Interviewer: What surface does this 63-residue minibinder cover on its target, LecE from Alcaligenaceae?

The target sequence is: MDRGEAWPLFGHFTGVVANMAQALDRERLALAQALGFTLPTLAQHYSRSYHVPLGPLEDIARAIDARGAGPLGPARLAHRYVLEDVPFGLVFQERLARLLGVDCPLLSACITLLEAVYAESFRDRNYLLAELLPEGMSAEALLAACRSACAAS

The starting binder is: MIGFFIYFLAFYSLDFTKEFKKVVKKNPDNDGKKLSKRAKKWLKFFDKIIKKLKKLLKAFKEN

Backbone model:
């Protein structure tokens, strides 16, 4: 396990990790579509952000790494932000998916893995979830809140 | 490995949340004048998450 050192983040986007990232991205895109909006793919986002050719995530990561401009992993900050920021966003997305019947098993697996790694129930600790997405909220009420005046198919 | 996973998930969530915020703000039922009670709650949550995720991702860029 290579932690506690500054290392090129995109150097780890190998075939297996890239496959997982693409599968997670497909779940994110499906959820966005169900909510009535589109997102750039993860590949499109990185290609645009780092000004590298669009292509498979592994190739994009290699191109970013070759430039030496990719982010480095700051070990000491990750623990606190994982406990509060990343899981809160993910649990909200999981709840949206469940309300809309969008199949997001990999998102759920990632949340469960983080709960195991940090011995913490992020699903139980998301105190805002009940206020944002009440138990009785219908899919219709959710979608009504998400309609865009400029929606185009 | 954990650092990479966290960075990826932060980016994954940030982009989704930013676009979702735009959709909620542009909802015709809000007409640009007054936000519904639900929209106000969601926008506060989105702003909080966006701010925190941006800080996290910036920390990854700034060794």
């Amino acid at each position: 396990m290579d932690r506690g050192e500054a290392w090129p983040l995109f150097g780890h986007f190998t075939g297996v990790v890239a496959n997982m990232a693409q599968a997670l991205d497909r779940e994110r895109l499906a959820l966005a579509q169900a909510l009535g909006f589109t997102l750039p793919t993860l590949a499109q986002h990185y290609s645009r952000s780092y000004h590298v050719p669009l292509g498979p995530l592994e190739d994009i990561a290699r191109a970013i790494d070759a430039r030496g401009a990719g982010p480095l992993g700051p070990a000491r900050l990750a623990h606190r932000y994982v406990l509060e920021d990343v899981p809160f966003g993910l649990v909200f997305q999981e709840r949206l998916a469940r309300l809309l019947g969008v199949d997001c098993p990999l998102l759920s697996a990632c949340i469960t893995l983080l709960e195991a790694v940090y011995a913490e129930s992020f699903r139980d600790r998301n105190y805002l979830l009940a206020e944002l997405l009440p138990e009785g909220m219908s899919a219709e009420a959710l979608l009504a809140a998400c309609r865009s005046a400029c929606a185009a198919s | 490995m954990i650092g990479f996973f966290i960075y990826f998930l932060a980016f994954y969530s940030l982009d989704f949340t930013k676009e979702f915020k735009k959709v909620v703000k542009k909802n015709p039922d809000n007409d640009g004048k007054k936000l519904s009670k639900r929209a106000k709650k969601w926008l506060k949550f989105f702003d909080k998450i966006i701010k925190k995720l941006k800080k996290l991702l910036k920390a990854f860029k700034e060794n």

Designer: A broad, mostly hydrophobic surface of helices and loops. The binder's first helix runs from target L9 and F13, past R28, to F37, while its second lies against target V86, F88 and L132. All structures and binding effects here are computed predictions, not measurements.

Interviewer: Is the design with F5W, V23Y and N27E a weaker or stronger partner for the target?

Designer: Weaker, the prediction suggests, though its placement is too uncertain to describe contacts. All these edits are in the first helix, where F5 originally meets target M20, C110 and L114, V23 meets target F37 and C146, and N27 hydrogen-bonds to target backbone. Any could be responsible. The starting design remains the current lead.

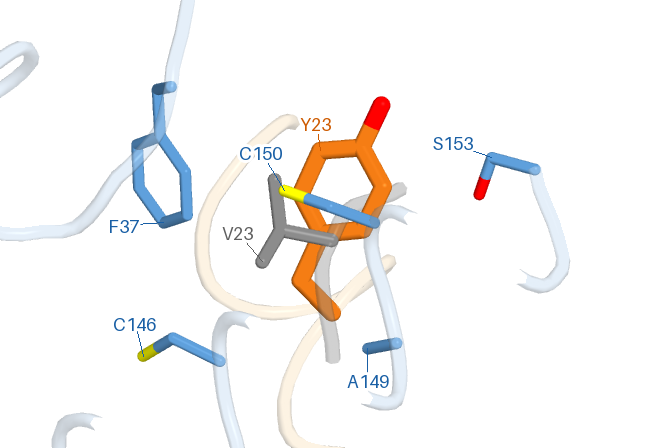
V23Y near target F37 and C146, with the old side chain gray, the new one orange and target residues blue. Only one of the repeated predictions is pictured each time, with dashes for its possible hydrogen bonds; the discussion ignores those that don't recur across predictions.

Interviewer: Do Y12L, K41I and L56V make the binder stickier?

Designer: Yes, it is predicted to be stickier, and this becomes the current lead. In the first helix, L12 gives up tyrosine's hydrogen bond to the backbone of target L24 but lies against target R28 and L42. In the second, I41 settles against target E131, and V56 trades target Y81 for V82 and V86. Compact hydrophobic side chains may fit better here, though the edits share the credit.

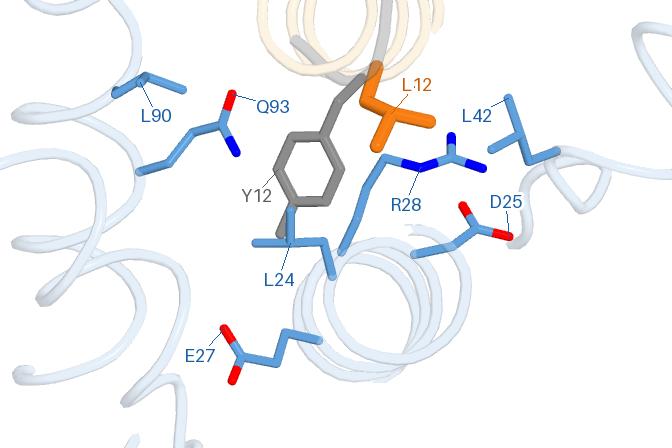
Y12L among target L24, R28 and L42.

Interviewer: Are E19G and V24I harmful or helpful to the complex?

Designer: Neither; the prediction is roughly neutral, so the current lead stays. Glycine removes the side chain that rested on target F37 and L39, while I24 only grazes target A145 and C146. Either both first-helix edits matter little, or they cancel.

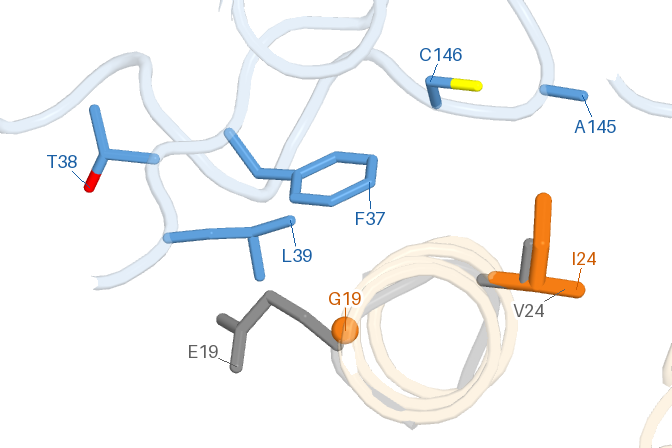
E19G and V24I near target F37, L39, A145 and C146.

Interviewer: Describe the change in predicted affinity from V23Y, V24I and A59L.

Designer: Predicted affinity rises, and all three are carried forward. Y23 keeps valine's contacts with target F37 and C146 and also reaches G36, while I24 now rests on target C146. L59, late in the second helix, brushes target L72, P74 and L77. The larger side chains plausibly cover more exposed hydrophobic surface.

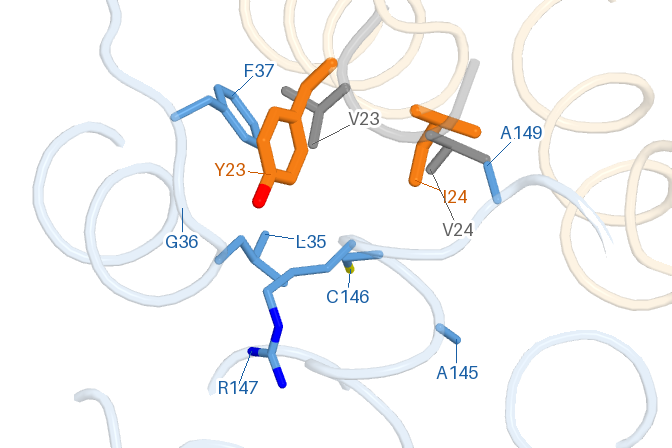
V23Y and V24I beside target G36, F37 and C146.

Interviewer: Do Y7R, F8Y and V56L give a weaker or stronger partner?

Designer: Weaker, as modelled, so they are dropped. R7 keeps target L9 but loses tyrosine's contact with target P71 and hydrogen bond to Y46. Y8 gains a hydrogen bond to the backbone of target A21 while leaving L9 and Y46, and L56 shifts from target V86 to V82 and L83. Adding charge and a hydroxyl in such greasy surroundings may cost more than that bond repays.

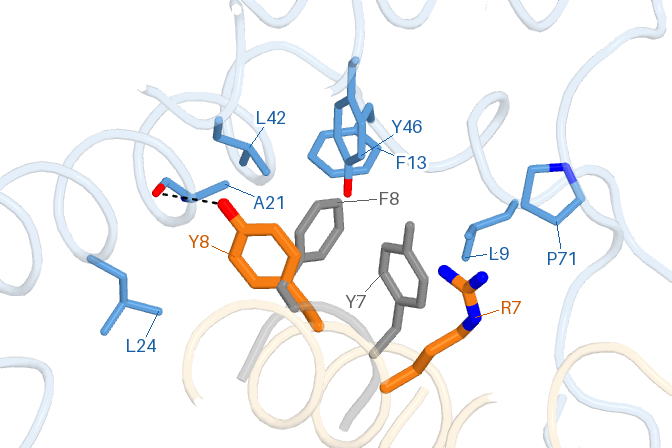
F8Y and Y7R near target L9, A21, Y46 and P71.

Interviewer: Is the binder stickier with A10L, F45L and K61V?

Designer: No, it is predicted to be far less sticky, and the current lead stands. L10 gains firmer contact with target V86. In the second helix, however, L45 loses the aromatic partners that phenylalanine had, target F88 and F92, and V61 lacks K61's backbone hydrogen bond to target L72. The lost ring is a plausible cause, though it is not isolated.

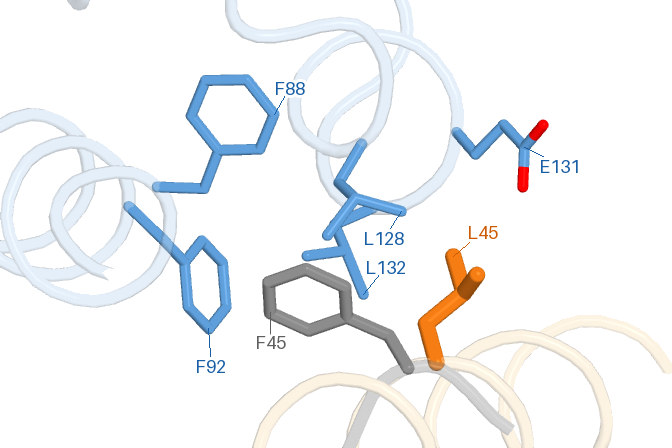
F45L beside target F88, F92 and L132.

Interviewer: Do L12W and I41R harm or help the complex?

Designer: They harm it in the prediction and are not kept. W12 adds target L90 and L107 and a hydrogen bond to the backbone of target L24, while R41 moves from target E131 to L132. Elsewhere, binder F5, I6 and D15 lose contacts. Tryptophan may be bulky enough to displace its own helix.

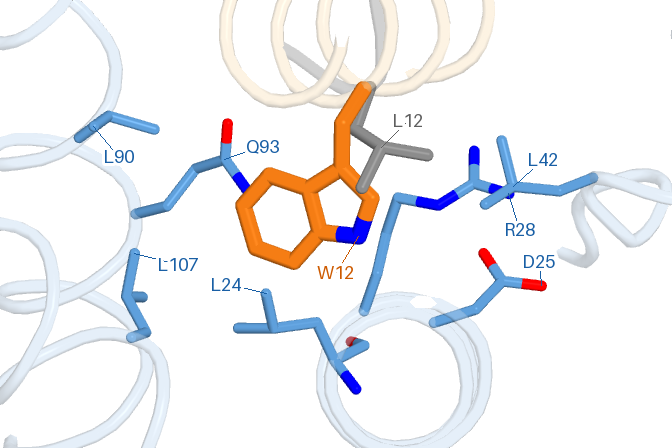
L12W among target L24, R28, L90 and L107.

Interviewer: What happens to predicted affinity with M1L, L35M and A39S?

Designer: Predicted affinity falls, leaving the current lead in place. At the binder's tip, L1 skims target V17. In the loop, M35 loses leucine's faint contact with target A149 and C150, and in the second helix S39 meets target A149 as alanine does. These small contact changes don't explain the result.

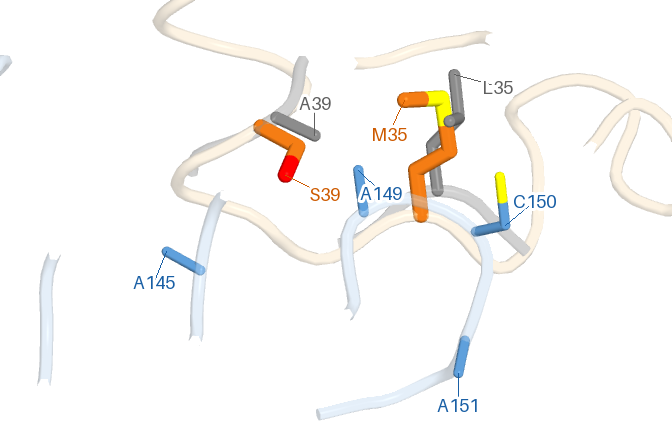
L35M and A39S near target A149 and C150.

Interviewer: Is the D15L, I24L and S36L design a weaker or stronger partner?

Designer: Much weaker, the model suggests, with no reliable bound arrangement, so it is set aside. In the current lead, D15 forms a salt bridge with target R28 and a hydrogen bond to H45, I24 touches target C146, and loop residue S36 hydrogen-bonds to the backbone of target A149. Leucine side chains can make none of those polar bonds, which may explain the drop.

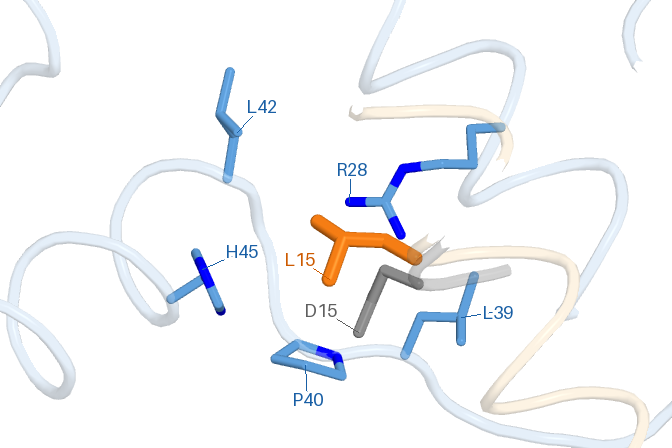
D15L near target R28 and H45.

Interviewer: Do Y7F, Y23R and E62Y make it stickier?

Designer: No, less sticky by prediction, and none is retained. F7 stays by target L9, Y46 and P71 but cannot hydrogen-bond to Y46. R23 bonds to the backbone of target G36 and keeps F37, yet loses C146. Y62, in the tail, only brushes target S49 and Y50. The new hydrogen bond may be poor compensation for what the two tyrosines provided.

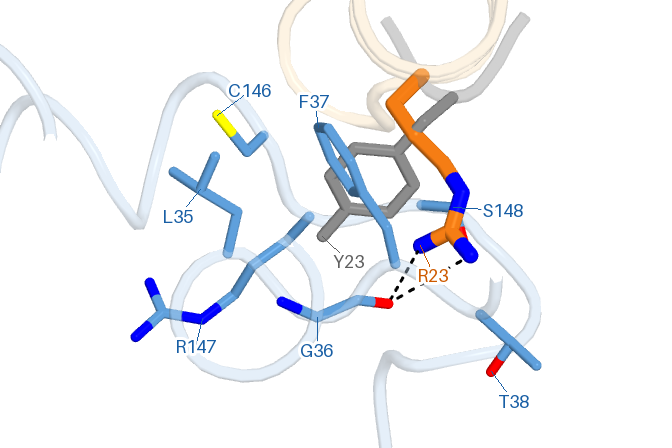
Y23R beside target G36, F37 and C146.

Interviewer: Are F16L, E19F and R38K harmful or helpful?

Designer: Very harmful, as computed, so the current lead holds. Midway along the first helix, L16 keeps target L31, A32 and Q93 but no longer reaches L35 or F37. F19 and binder F20 also lose target F37, and K38 gives up arginine's contacts with target P134 and M137. Uncovering the hydrophobic patch around target F37 is a likely cost.

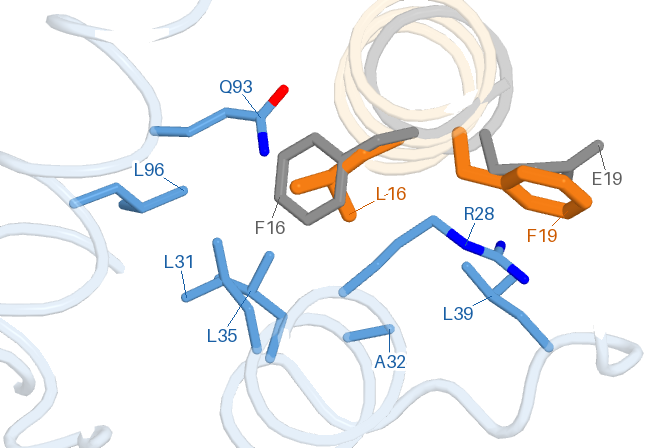
F16L and E19F near target L31, L35, L39 and Q93.

Interviewer: How does predicted affinity change with F4M and F8I?

Designer: It rises, making this the current lead. Early in the first helix, M4 keeps target L9, F13 and V17 and adds W7 and H12. I8 keeps target F13 and gains A21, while releasing L9, L42 and Y46. A flexible methionine and a smaller isoleucine may seat the helix better than two rigid rings, though their effects cannot be separated.

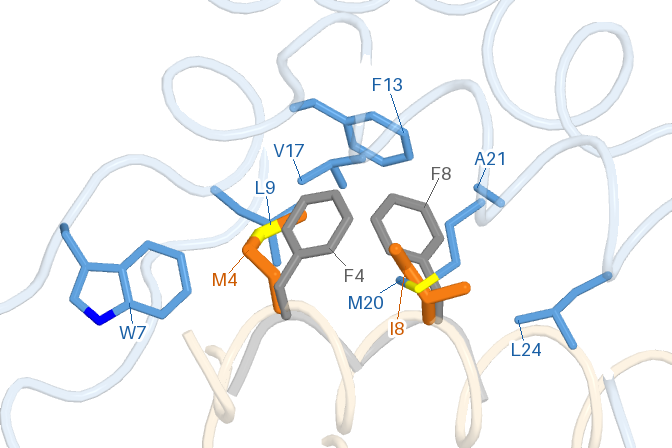
F4M and F8I among target W7, L9, F13, V17 and A21.

Interviewer: Do K34Y and F60I make a weaker or stronger partner?

Designer: A weaker one is predicted, so both are left behind. Loop residue 34 only skims the target's tail either way. Near the end of the second helix, F60 spans target W7, L9, G73 and P74, whereas I60 holds only P74. Isoleucine probably lacks the reach to bridge that site.

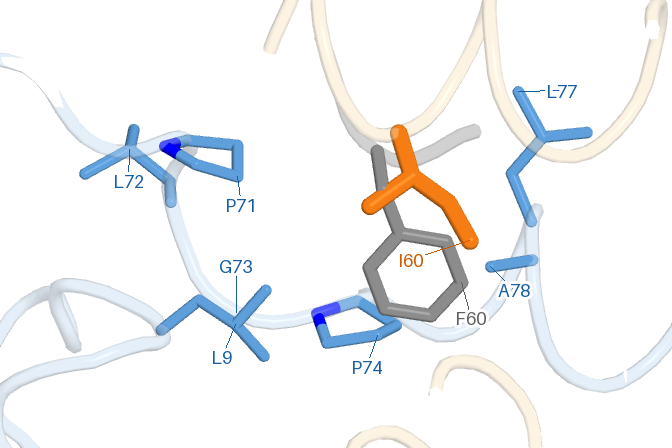
F60I near target L9, G73 and P74.

Interviewer: Is the binder stickier with Y7V, N27E and V56I?

Designer: No, it is predicted to be far less sticky, and its placement is uncertain. In the current lead, which stays, Y7 touches target L9, N27 touches target R147, and V56 meets target V82 and V86. N27E also appears in the earlier design with F5W that the prediction cannot place, which makes it a suspect without proving anything.

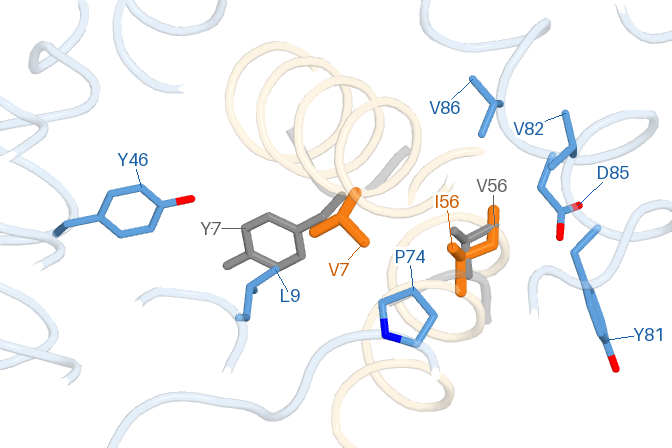
V56I and Y7V near target L9, Y46, V82 and V86.

Interviewer: Do L12I and K48P harm or help?

Designer: The modelled effect is harmful, and neither is kept. I12 retains target L24, R28 and L42 but loses D25. P48 gives up lysine's contact with target F88, and neighbouring binder F45 and I49 lose contacts too. Proline lacks the backbone NH that a helix needs, so it may distort the second helix.

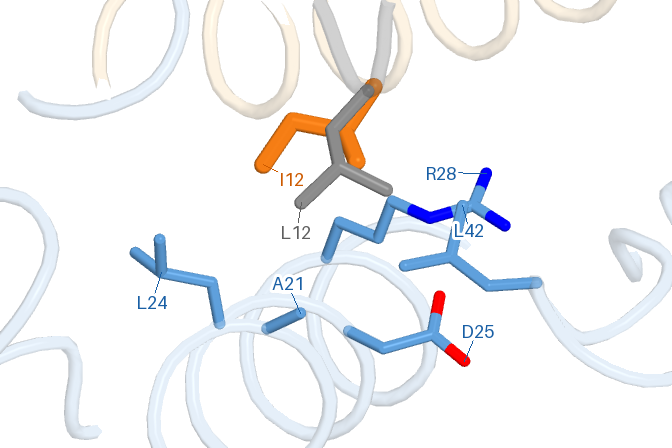
L12I among target L24, D25, R28 and L42.

Interviewer: Describe predicted affinity after S36T and I49E.

Designer: Predicted affinity holds steady, as does the current lead. In the loop, T36 keeps the hydrogen bonds to target A149, loses the one to A152, and nestles against A149 and C150. In the second helix, I49 lies on target F88, G89 and F92, whereas E49 only grazes target D85, F88 and G89. That packing may be dispensable, or threonine may offset its loss.

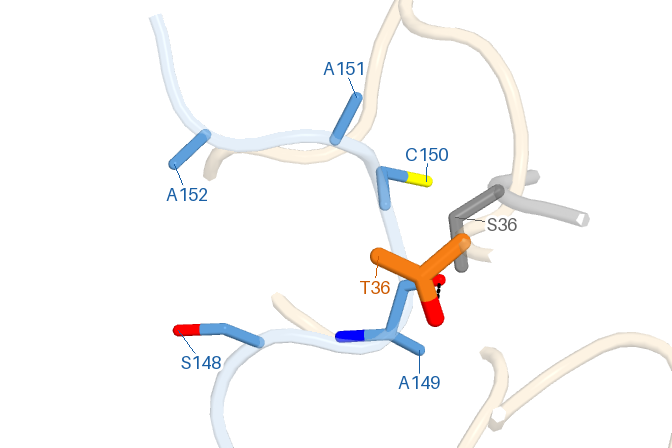
S36T near target A149, C150 and A152.

Interviewer: Is the design with Y23L, D29H and I49K a weaker or stronger partner?

Designer: Far weaker, the prediction indicates, so it is dropped. L23 keeps target F37 and swaps G36 for C146, while H29 loses aspartate's faint contact with target R147. K49 trades hydrophobic contacts for a salt bridge with target D85, but an exposed salt bridge often adds little. The contacts don't clearly account for so large a fall.

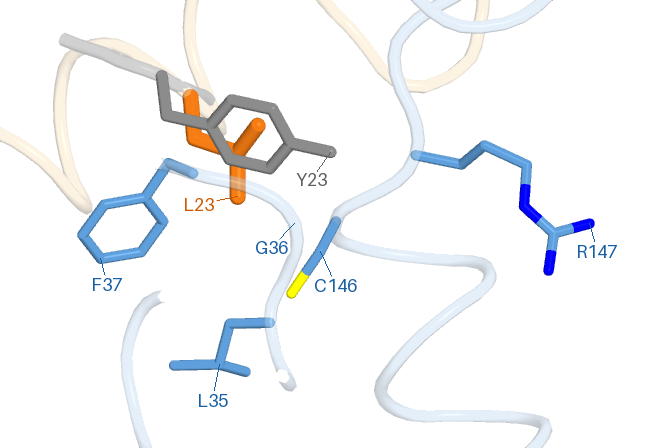
Y23L beside target G36, F37 and C146.

Interviewer: Do P28V, L35P and I49E make the binder stickier?

Designer: Yes, stickier in the prediction, and all are kept. V28 gains a contact with target A149 that proline lacked, and may steady the end of the first helix. P35 loses target C150 but could stiffen the loop. E49 again makes only light contact. Since I49E also appears in a neutral design, the other edits are likelier contributors, though none is isolated.

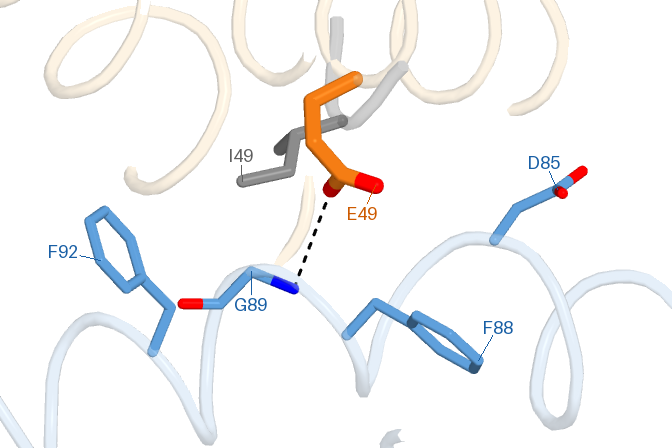
I49E near target D85, F88, G89 and F92.

Interviewer: Which design is best overall?

Designer: That last one, with a confidently modelled interface and much stronger predicted binding than the start. It carries F4M, F8I, Y12L, V23Y, V24I, P28V, L35P, K41I, I49E, L56V and A59L.

Its sequence is: MIGMFIYILAFLSLDFTKEFKKYIKKNVDNDGKKPSKRAKIWLKFFDKEIKKLKKVLKLFKEN

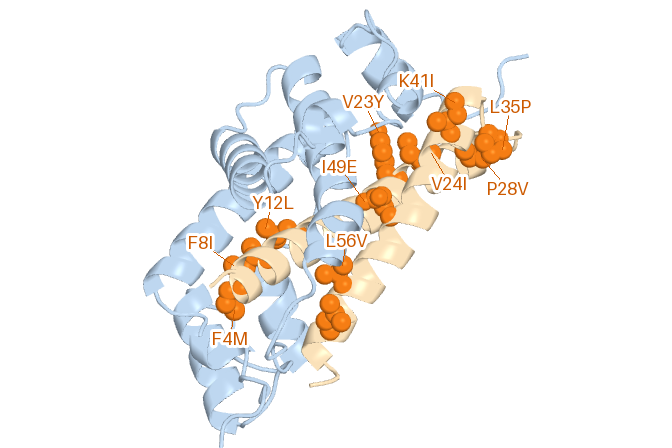
The final complex, with the target pale blue, the binder pale orange and side chains that differ from the start as orange spheres.

Interviewer: What does this target want from a binder?

Designer: The predictions favor hydrophobic side chains sized to each site, with the caution that edits always come in groups. On the first helix, that means aliphatic M4, I8 and L12 along target F13, A21 and L24, and aromatic Y7 by target L9 and Y46. The rings of binder F16, F20 and Y23 surround target F37, with I24 on target C146. On the second helix, the favored set is W42 by target L132, F45 against target F88 and F92, compact V56 on target V86, and F60 across target W7 and P74.

They also favor keeping the polar anchors: binder D15 with target R28 and H45, and a small residue at 36 bonding to the backbone of target A149. Designs fare worse with smaller side chains at binder 16, 45 or 60, tryptophan at 12, glutamate at 27, proline at 48, or replacements for the tyrosines at 7 and 23.